Q: What surface of the target does the binder cover?

A: The target is the FDX-ACB domain of the phenylalanine--tRNA ligase beta subunit from Anaplasma marginale. An antibody Fv covers parts of two helices and the adjoining loops and strands. Structures and outcomes here are all computed, not measured.

Q: The target sequence is: HKYQPVKRDFAFVLDQGVQSQALVDVVGCIPGVAEVSVFDFYCGDNIPEGKVSIAVAVVMISKVGTMTESEIKDVSERIIALVAQKLGGELR

The starting Fv, numbered sequentially along each chain, is: VH: QVQLQHSGGGLEQPGGSLRISCAASGFTFSSYAMSWVRQAPGKGLQWVSTISVYDGKTHYADSVRGRFTVSRDTSKNMVYLQMNSLRVEDTALYYCVKERAVPEFWGQGTLVTVSS VL: DIQMTQSPATLSVSPGETVTLSCRASQSVKVFWAWYRHKAGQAPMILVSGILKHISGAPARFSGSGYGTEFTLTITSLQSEDFAVYYCLQHSSDSWTFGQGTKVEVK

The predicted pose of the binder on its target:
Amino acid sequence: HKYQPVKRDFAFVLDQGVQSQALVDVVGCIPGVAEVSVFDFYCGDNIPEGKVSIAVAVVMISKVGTMTESEIKDVSERIIALVAQKLGGELR
Amino acid sequence: QVQLQHSGGGLEQPGGSLRISCAASGFTFSSYAMSWVRQAPGKGLQWVSTISVYDGKTHYADSVRGRFTVSRDTSKNMVYLQMNSLRVEDTALYYCVKERAVPEFWGQGTLVTVSS
Amino acid sequence: DIQMTQSPATLSVSPGETVTLSCRASQSVKVFWAWYRHKAGQAPMILVSGILKHISGAPARFSGSGYGTEFTLTITSLQSEDFAVYYCLQHSSDSWTFGQGTKVEVK
Repeated sequence: HKYQPVKRDFAFVLDQGVQSQALVDVVGCIPGVAEVSVFDFYCGDNIPEGKVSIAVAVVMISKVGTMTESEIKDVSERIIALVAQKLGGELR
Repeated sequence: QVQLQHSGGGLEQPGGSLRISCAASGFTFSSYAMSWVRQAPGKGLQWVSTISVYDGKTHYADSVRGRFTVSRDTSKNMVYLQMNSLRVEDTALYYCVKERAVPEFWGQGTLVTVSS
Repeated sequence: DIQMTQSPATLSVSPGETVTLSCRASQSVKVFWAWYRHKAGQAPMILVSGILKHISGAPARFSGSGYGTEFTLTITSLQSEDFAVYYCLQHSSDSWTFGQGTKVEVK
């Protein structure tokens, strides 16, 4: 079953040594996430020393119907939590 | 700075129970997954269990599922492994391990011996 | 479960040599791999990982490479403390798997 995908952007502040592929891999493992792509990488003003900002575009899709606002929120919260747990990343 | 202090090891008989503990300091305990890894005499490293930070989910190796329970107390910065229905093959040095990005900090381990 | 197979099982080398240890996963573990040195009487020490470019506190003579199913640990200019057992780890799923170990011993 194919339904309209939902696209959301997330930016995370991560330690400088964390590879962007690790962010893609962590987010991509979450149920409801179909695609993850990096579209921005920033280190500069307003980013703490030793950290970087990595932004990802996330495509969410459901197998069973059009995603509700509640389901989008649930997937989004799981993304934020798992990036924090696995990579020490904080939503920007 | 990170410290993982073990307690609760010792000798038990097959079929007995034992709880081992790991006290954490030097980091924000609620932000990290905690794992147990063991090494039996003459054997390699074997993962035992993990407790996730964000939802408290627990995972177990097949060899201990149903017998061991991992838990944590975030107010005391403690992680526990309750070991029931102990078997001789559970004899090992048990490590607690802190994971954020990688499983990087290990305690010095506590010895559990199961023999009749 | 994902199997992790290390080679060689044992390696006899002299101090100062450069060696490469190998690990193969039965299925892709993506970036979620690491290598440890384990000396008798001590806790395992993480050396390299797929997630972090560098591990704080790990000696610079250790370098790791790989993604997916094939991973290596290279040790340049072996030191006396490097004669130990080395383990690879996958931590990509709900479970972890260590390889069976590679013993590096003096020739």

Light-chain V31 touches target Q21, A22 and D25. Would V31T change predicted binding?

A: No, essentially not, so the starting design remains the incumbent. Threonine keeps the backbone hydrogen bond and packing with D25 but lets go of Q21 and A22. Its similar branched shape probably suffices.

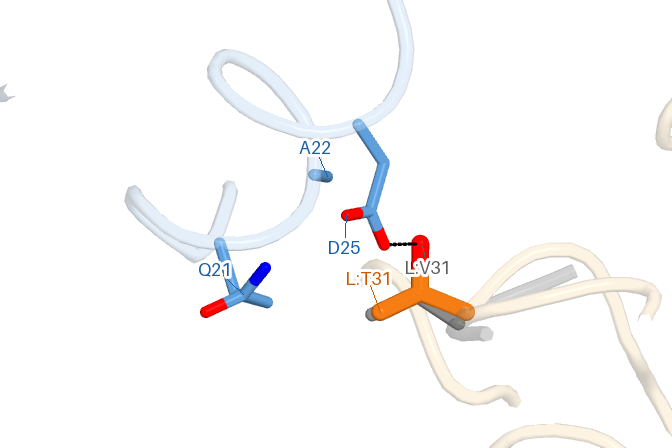
Light-chain V31T beside target Q21, A22 and D25, with the old side chain gray, the new one orange and target residues blue. These views use one predicted model apiece and draw its polar contacts as dashes; only those that persist from model to model count as bonds in the text.

Q: Light-chain G50 makes a backbone hydrogen bond to target Q19. Suppose G50A is introduced: what happens?

A: Predicted binding weakens sharply, and the binder has no reliable placement. This spot may lack room for a side chain, or need a backbone shape that favors glycine.

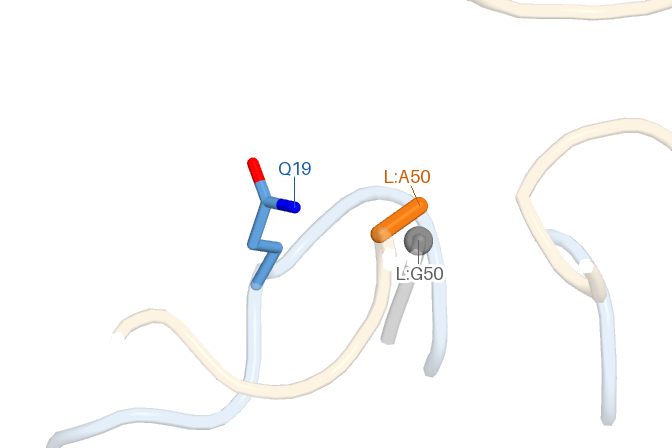
Light-chain G50A, overlaid on the earlier pose, near target Q19.

Q: Next come heavy-chain D55N with light-chain K53G and S92N. Only K53 has a steady contact, backbone to backbone with target G17. Is this variant predicted to bind more strongly?

A: No, it appears far weaker, with no dependable pose. Glycine might loosen the loop that meets G17, but no swap is isolated.

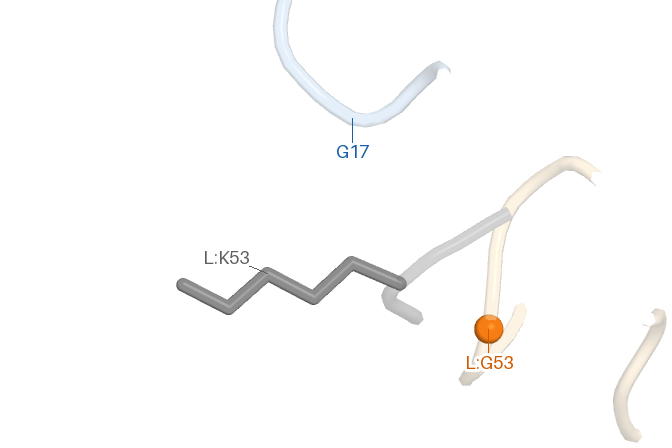
Light-chain K53G beside target G17.

Q: Heavy-chain S52 hydrogen-bonds to target Q85, and heavy-chain R100 rests against target G88. With S52R, R100D and light-chain V31T, is the binder stronger or weaker?

A: Much weaker in the prediction, and its position is uncertain. V31T is harmless alone, so suspicion falls on the bulky new arginine or the charge reversal.

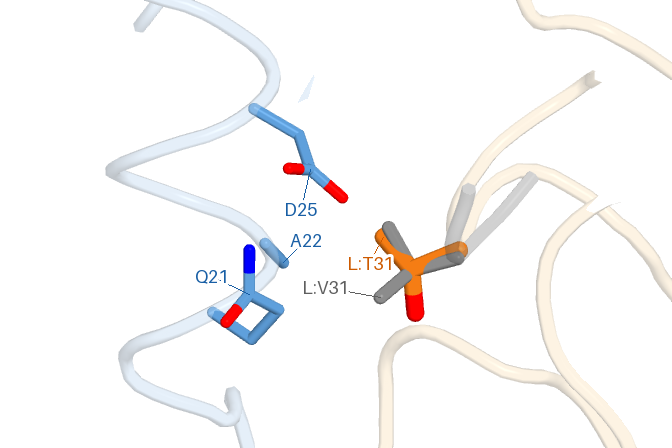
Light-chain V31T with target Q21, A22 and D25.

Q: Heavy-chain Y54 touches target A81 and Q85. Light-chain I51 touches target A22 and L87, while its backbone pairs with Q19 and that of light-chain K53 with G17. Describe the change in predicted affinity from Y54D, I51Q and K53Q.

A: It falls. Both backbone pairings survive, but Q51 misses L87, D54 has no steady partner, and heavy-chain S52 loses its bond to Q85. Polar replacements probably cover this hydrophobic surface poorly.

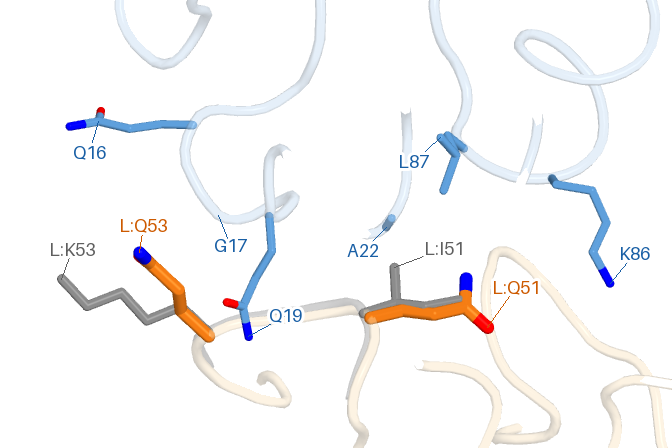
Light-chain I51Q and K53Q near target G17, Q19, A22 and L87.

Q: Heavy-chain A33 grazes target Q85, and heavy-chain S52 hydrogen-bonds to it. Would A33S and S52F, with light-chain V31T beside target D25, alter predicted binding?

A: Yes, it strengthens, and this becomes the incumbent. F52 lies against Q85, S33 has no steady contact, and T31 keeps its backbone bond to D25. Heavy-chain Y54 reaches target A84, and the backbones of light-chain S92 and S93 bond to target K86. The ring's broader surface may help, though the swaps share the credit.

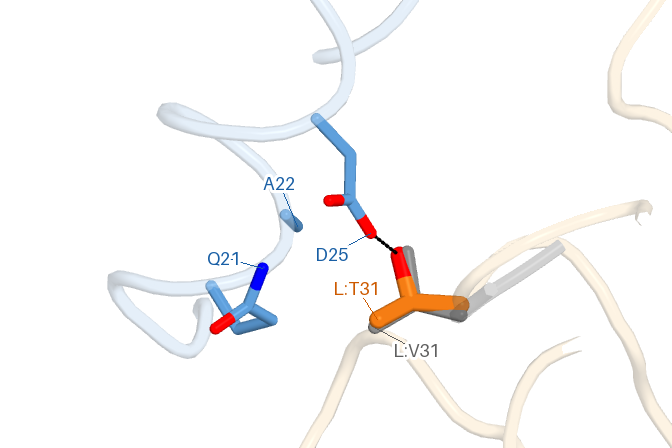
Light-chain V31T next to target Q21, A22 and D25.

Q: Light-chain I51 now nestles among target V18, A22 and L87, its backbone paired with Q19. Suppose it becomes leucine, I51L?

A: Binding is expected to weaken greatly. The pose shifts, L51 keeps only A22, and heavy-chain R100 loses a salt bridge to target D15. Greasiness alone seems insufficient: isoleucine's branching probably fits the hollow while holding the backbone in register.

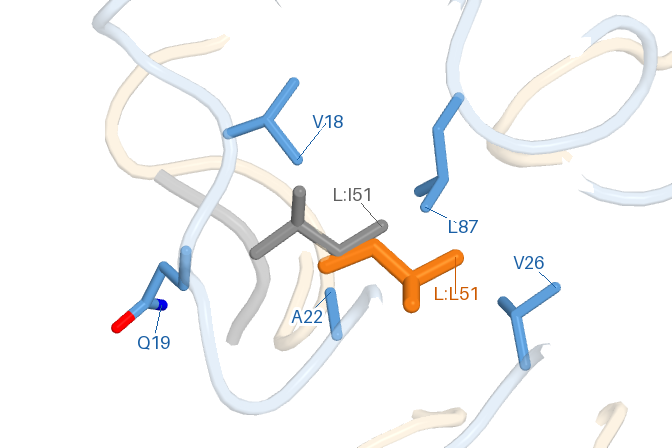
Light-chain I51L among target V18, Q19, A22, V26 and L87.

Q: Heavy-chain D55 has no steady contact, and light-chain K30 leans on target D25. Is the D55N and K30L variant predicted to bind more strongly?

A: Yes, and it takes over as incumbent. L30 still touches D25, N55 stays unengaged, and heavy-chain A101 meets target L87, although light-chain S93 and D94 lose hydrogen bonds. The lysine forms no salt bridge there, so its charge may be dispensable, but the contacts don't clearly explain the gain.

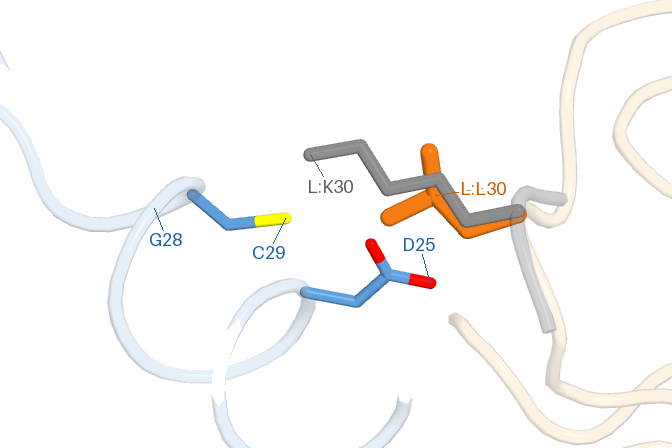
Light-chain K30L near target D25, G28 and C29.

Q: Heavy-chain Y54 touches target A81 and A84, light-chain L30 touches D25, and light-chain K53 pairs with G17. Do Y54F, L30I and K53R make a stronger or weaker binder?

A: Far weaker, by the prediction. Each keeps its contacts, and I30 adds target C29. However, light-chain T31 and F32 lose contacts with D25, and light-chain I51 leaves A22. These mild swaps may together unseat the light chain from that helix.

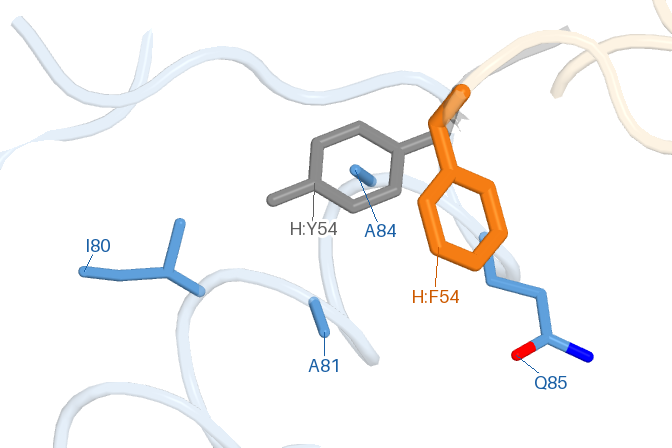
Heavy-chain Y54F near target I80, A81, A84 and Q85.

Q: Light-chain S93 only brushes target K86. Describe the change in predicted affinity from S93P.

A: It rises, giving a new incumbent. Proline settles against target L82. K86 loses its bond to light-chain S92 but gains a salt bridge with heavy-chain E99 and hydrogen bonds with heavy-chain A101 and light-chain H91. The ring probably stiffens the loop while adding hydrophobic contact.

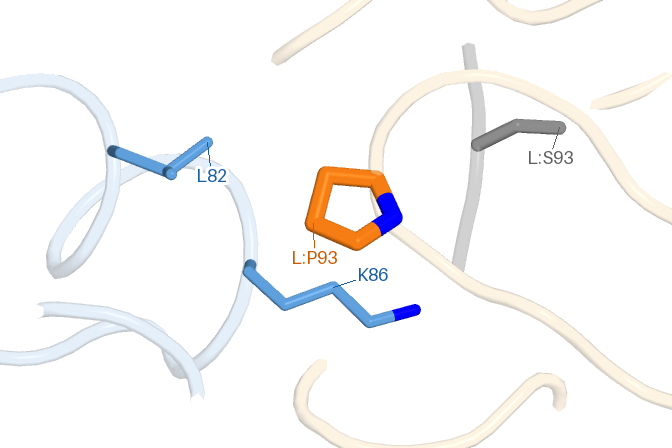
Light-chain S93P with target L82 and K86.

Q: In the heavy chain, V53 skims target A84 and Q85, Y54 touches A84, and A101 pairs backbones with K86. Would V53I, Y54A and A101Y change predicted binding?

A: Yes, it weakens. I53 and A54 merely graze Q85. Y101 reaches target V18 and L87 but gives up the K86 bond, while heavy-chain R100 loses D15 and light-chain G50 loses Q19. The new bulk may displace its neighbors, and losing the ring at 54 may also cost.

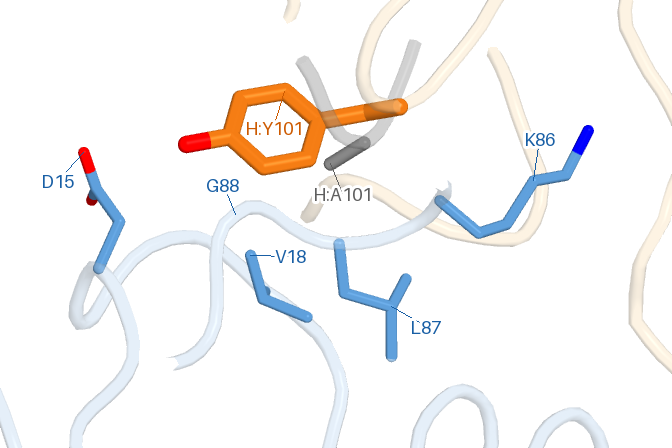
Heavy-chain A101Y among target D15, V18, K86, L87 and G88.

Q: Heavy-chain F52 touches target Q85, light-chain L30 touches D25, and light-chain G50 bonds to Q19. Suppose F52E, L30M and G50S are introduced?

A: Binding would probably weaken severely. E52 gains a salt bridge to target R78 and M30 adds C29, but S50 scarcely reaches Q19. As with alanine, a side chain at 50 is a plausible cause, though not isolated here.

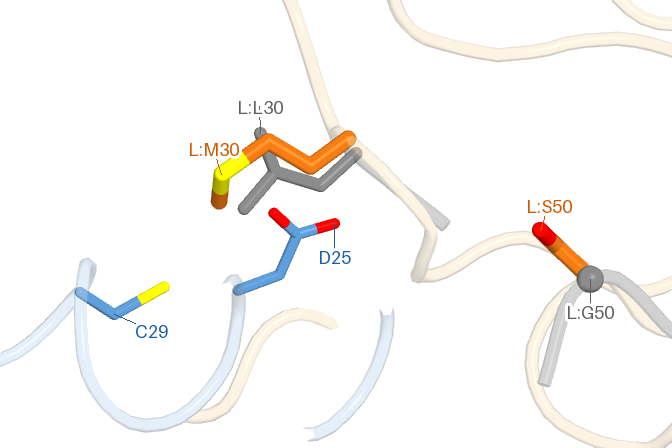
Light-chain L30M and G50S, with target D25 and C29.

Q: Heavy-chain K57 grazes target Q85. Light-chain T31 contacts target A22 and D25, and light-chain F32 spans D25, V26, C29 and K86. Are K57R, T31Y and F32L predicted to strengthen binding?

A: No, it appears much weaker, and no trustworthy pose emerges. Tyrosine may crowd the helix, and leucine may underfill the ring's space.

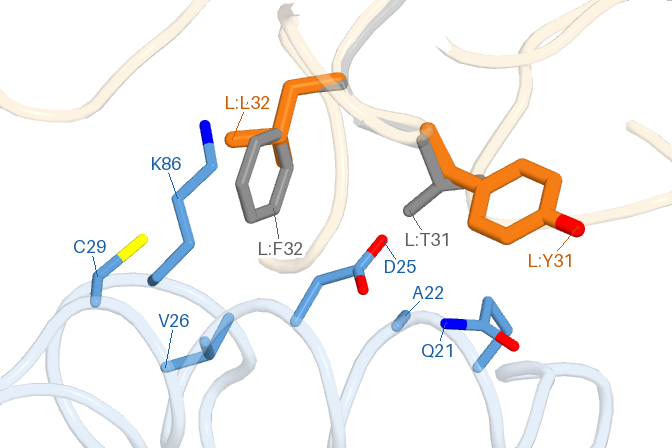
Light-chain T31Y and F32L, overlaid on the earlier pose, near target A22, D25, V26, C29 and K86.

Q: Heavy-chain E99 forms a salt bridge with target K86, light-chain H91 hydrogen-bonds to it, and light-chain L30 touches target D25. Is a variant with E99L, L30G and H91K stronger or weaker?

A: It is predicted to be far weaker, with no settled placement. Removing K86's negative partner and putting another lysine beside it is probably unfavorable, though glycine could contribute.

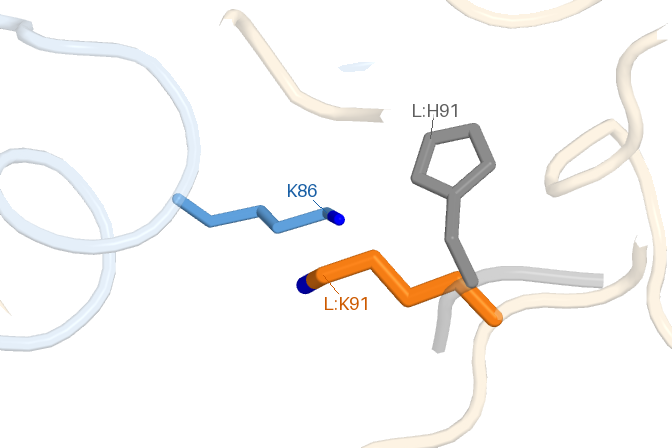
Light-chain H91K, overlaid on the earlier pose, beside target K86.

Q: Light-chain F32 lies against target D25, V26, C29 and K86. Describe the change in predicted affinity from F32Q alone.

A: It falls steeply. Glutamine only brushes V26 and K86, while light-chain T31 loses packing with D25 and light-chain P93 leaves L82. The ring apparently bridges the helices and supports nearby contacts.

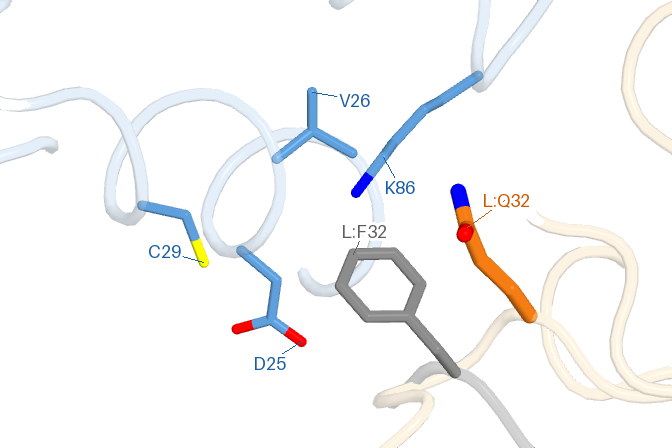
Light-chain F32Q among target D25, V26, C29 and K86.

Q: Which design comes out best?

A: The incumbent from round ten, carrying heavy-chain A33S, S52F and D55N and light-chain K30L, V31T and S93P. Its modelled interface is confident, and its predicted binding is far stronger than the start's.

Its sequence is: VH: QVQLQHSGGGLEQPGGSLRISCAASGFTFSSYSMSWVRQAPGKGLQWVSTIFVYNGKTHYADSVRGRFTVSRDTSKNMVYLQMNSLRVEDTALYYCVKERAVPEFWGQGTLVTVSS VL: DIQMTQSPATLSVSPGETVTLSCRASQSVLTFWAWYRHKAGQAPMILVSGILKHISGAPARFSGSGYGTEFTLTITSLQSEDFAVYYCLQHSPDSWTFGQGTKVEVK

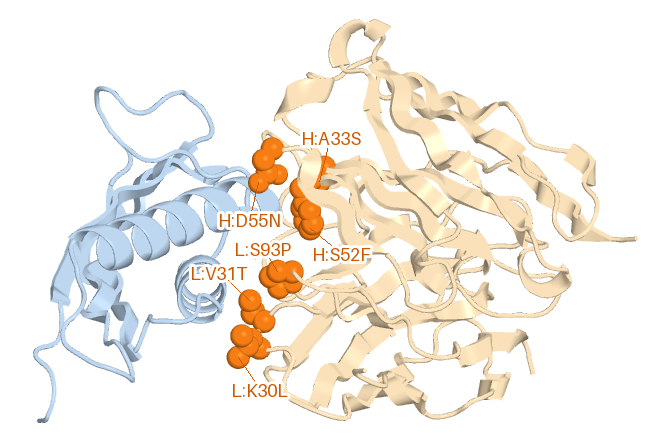
The final complex, with the target pale blue, the binder pale orange and side chains that differ from the start as orange spheres.

Q: What does this target want from a binder?

A: Single swaps give the clearest evidence. In the light chain, the predictions favor glycine at 50 beside target Q19, isoleucine at 51 against A22 and L87, phenylalanine at 32 between the helices, and proline at 93 against L82. Valine or threonine suits 31, beside D25.

Combined swaps give softer support to light-chain L30, heavy-chain rings at 52 and 54 over target Q85 and A84, and a small residue at heavy-chain 101. They also favor keeping heavy-chain E99 and light-chain H91 around target K86, and heavy-chain R100 near target D15.

The predictions disfavor a side chain at light-chain 50, reshaping 51, a polar replacement at 32 and, more tentatively, extra positive charge beside K86. New contacts tend not to pay when established ones slip.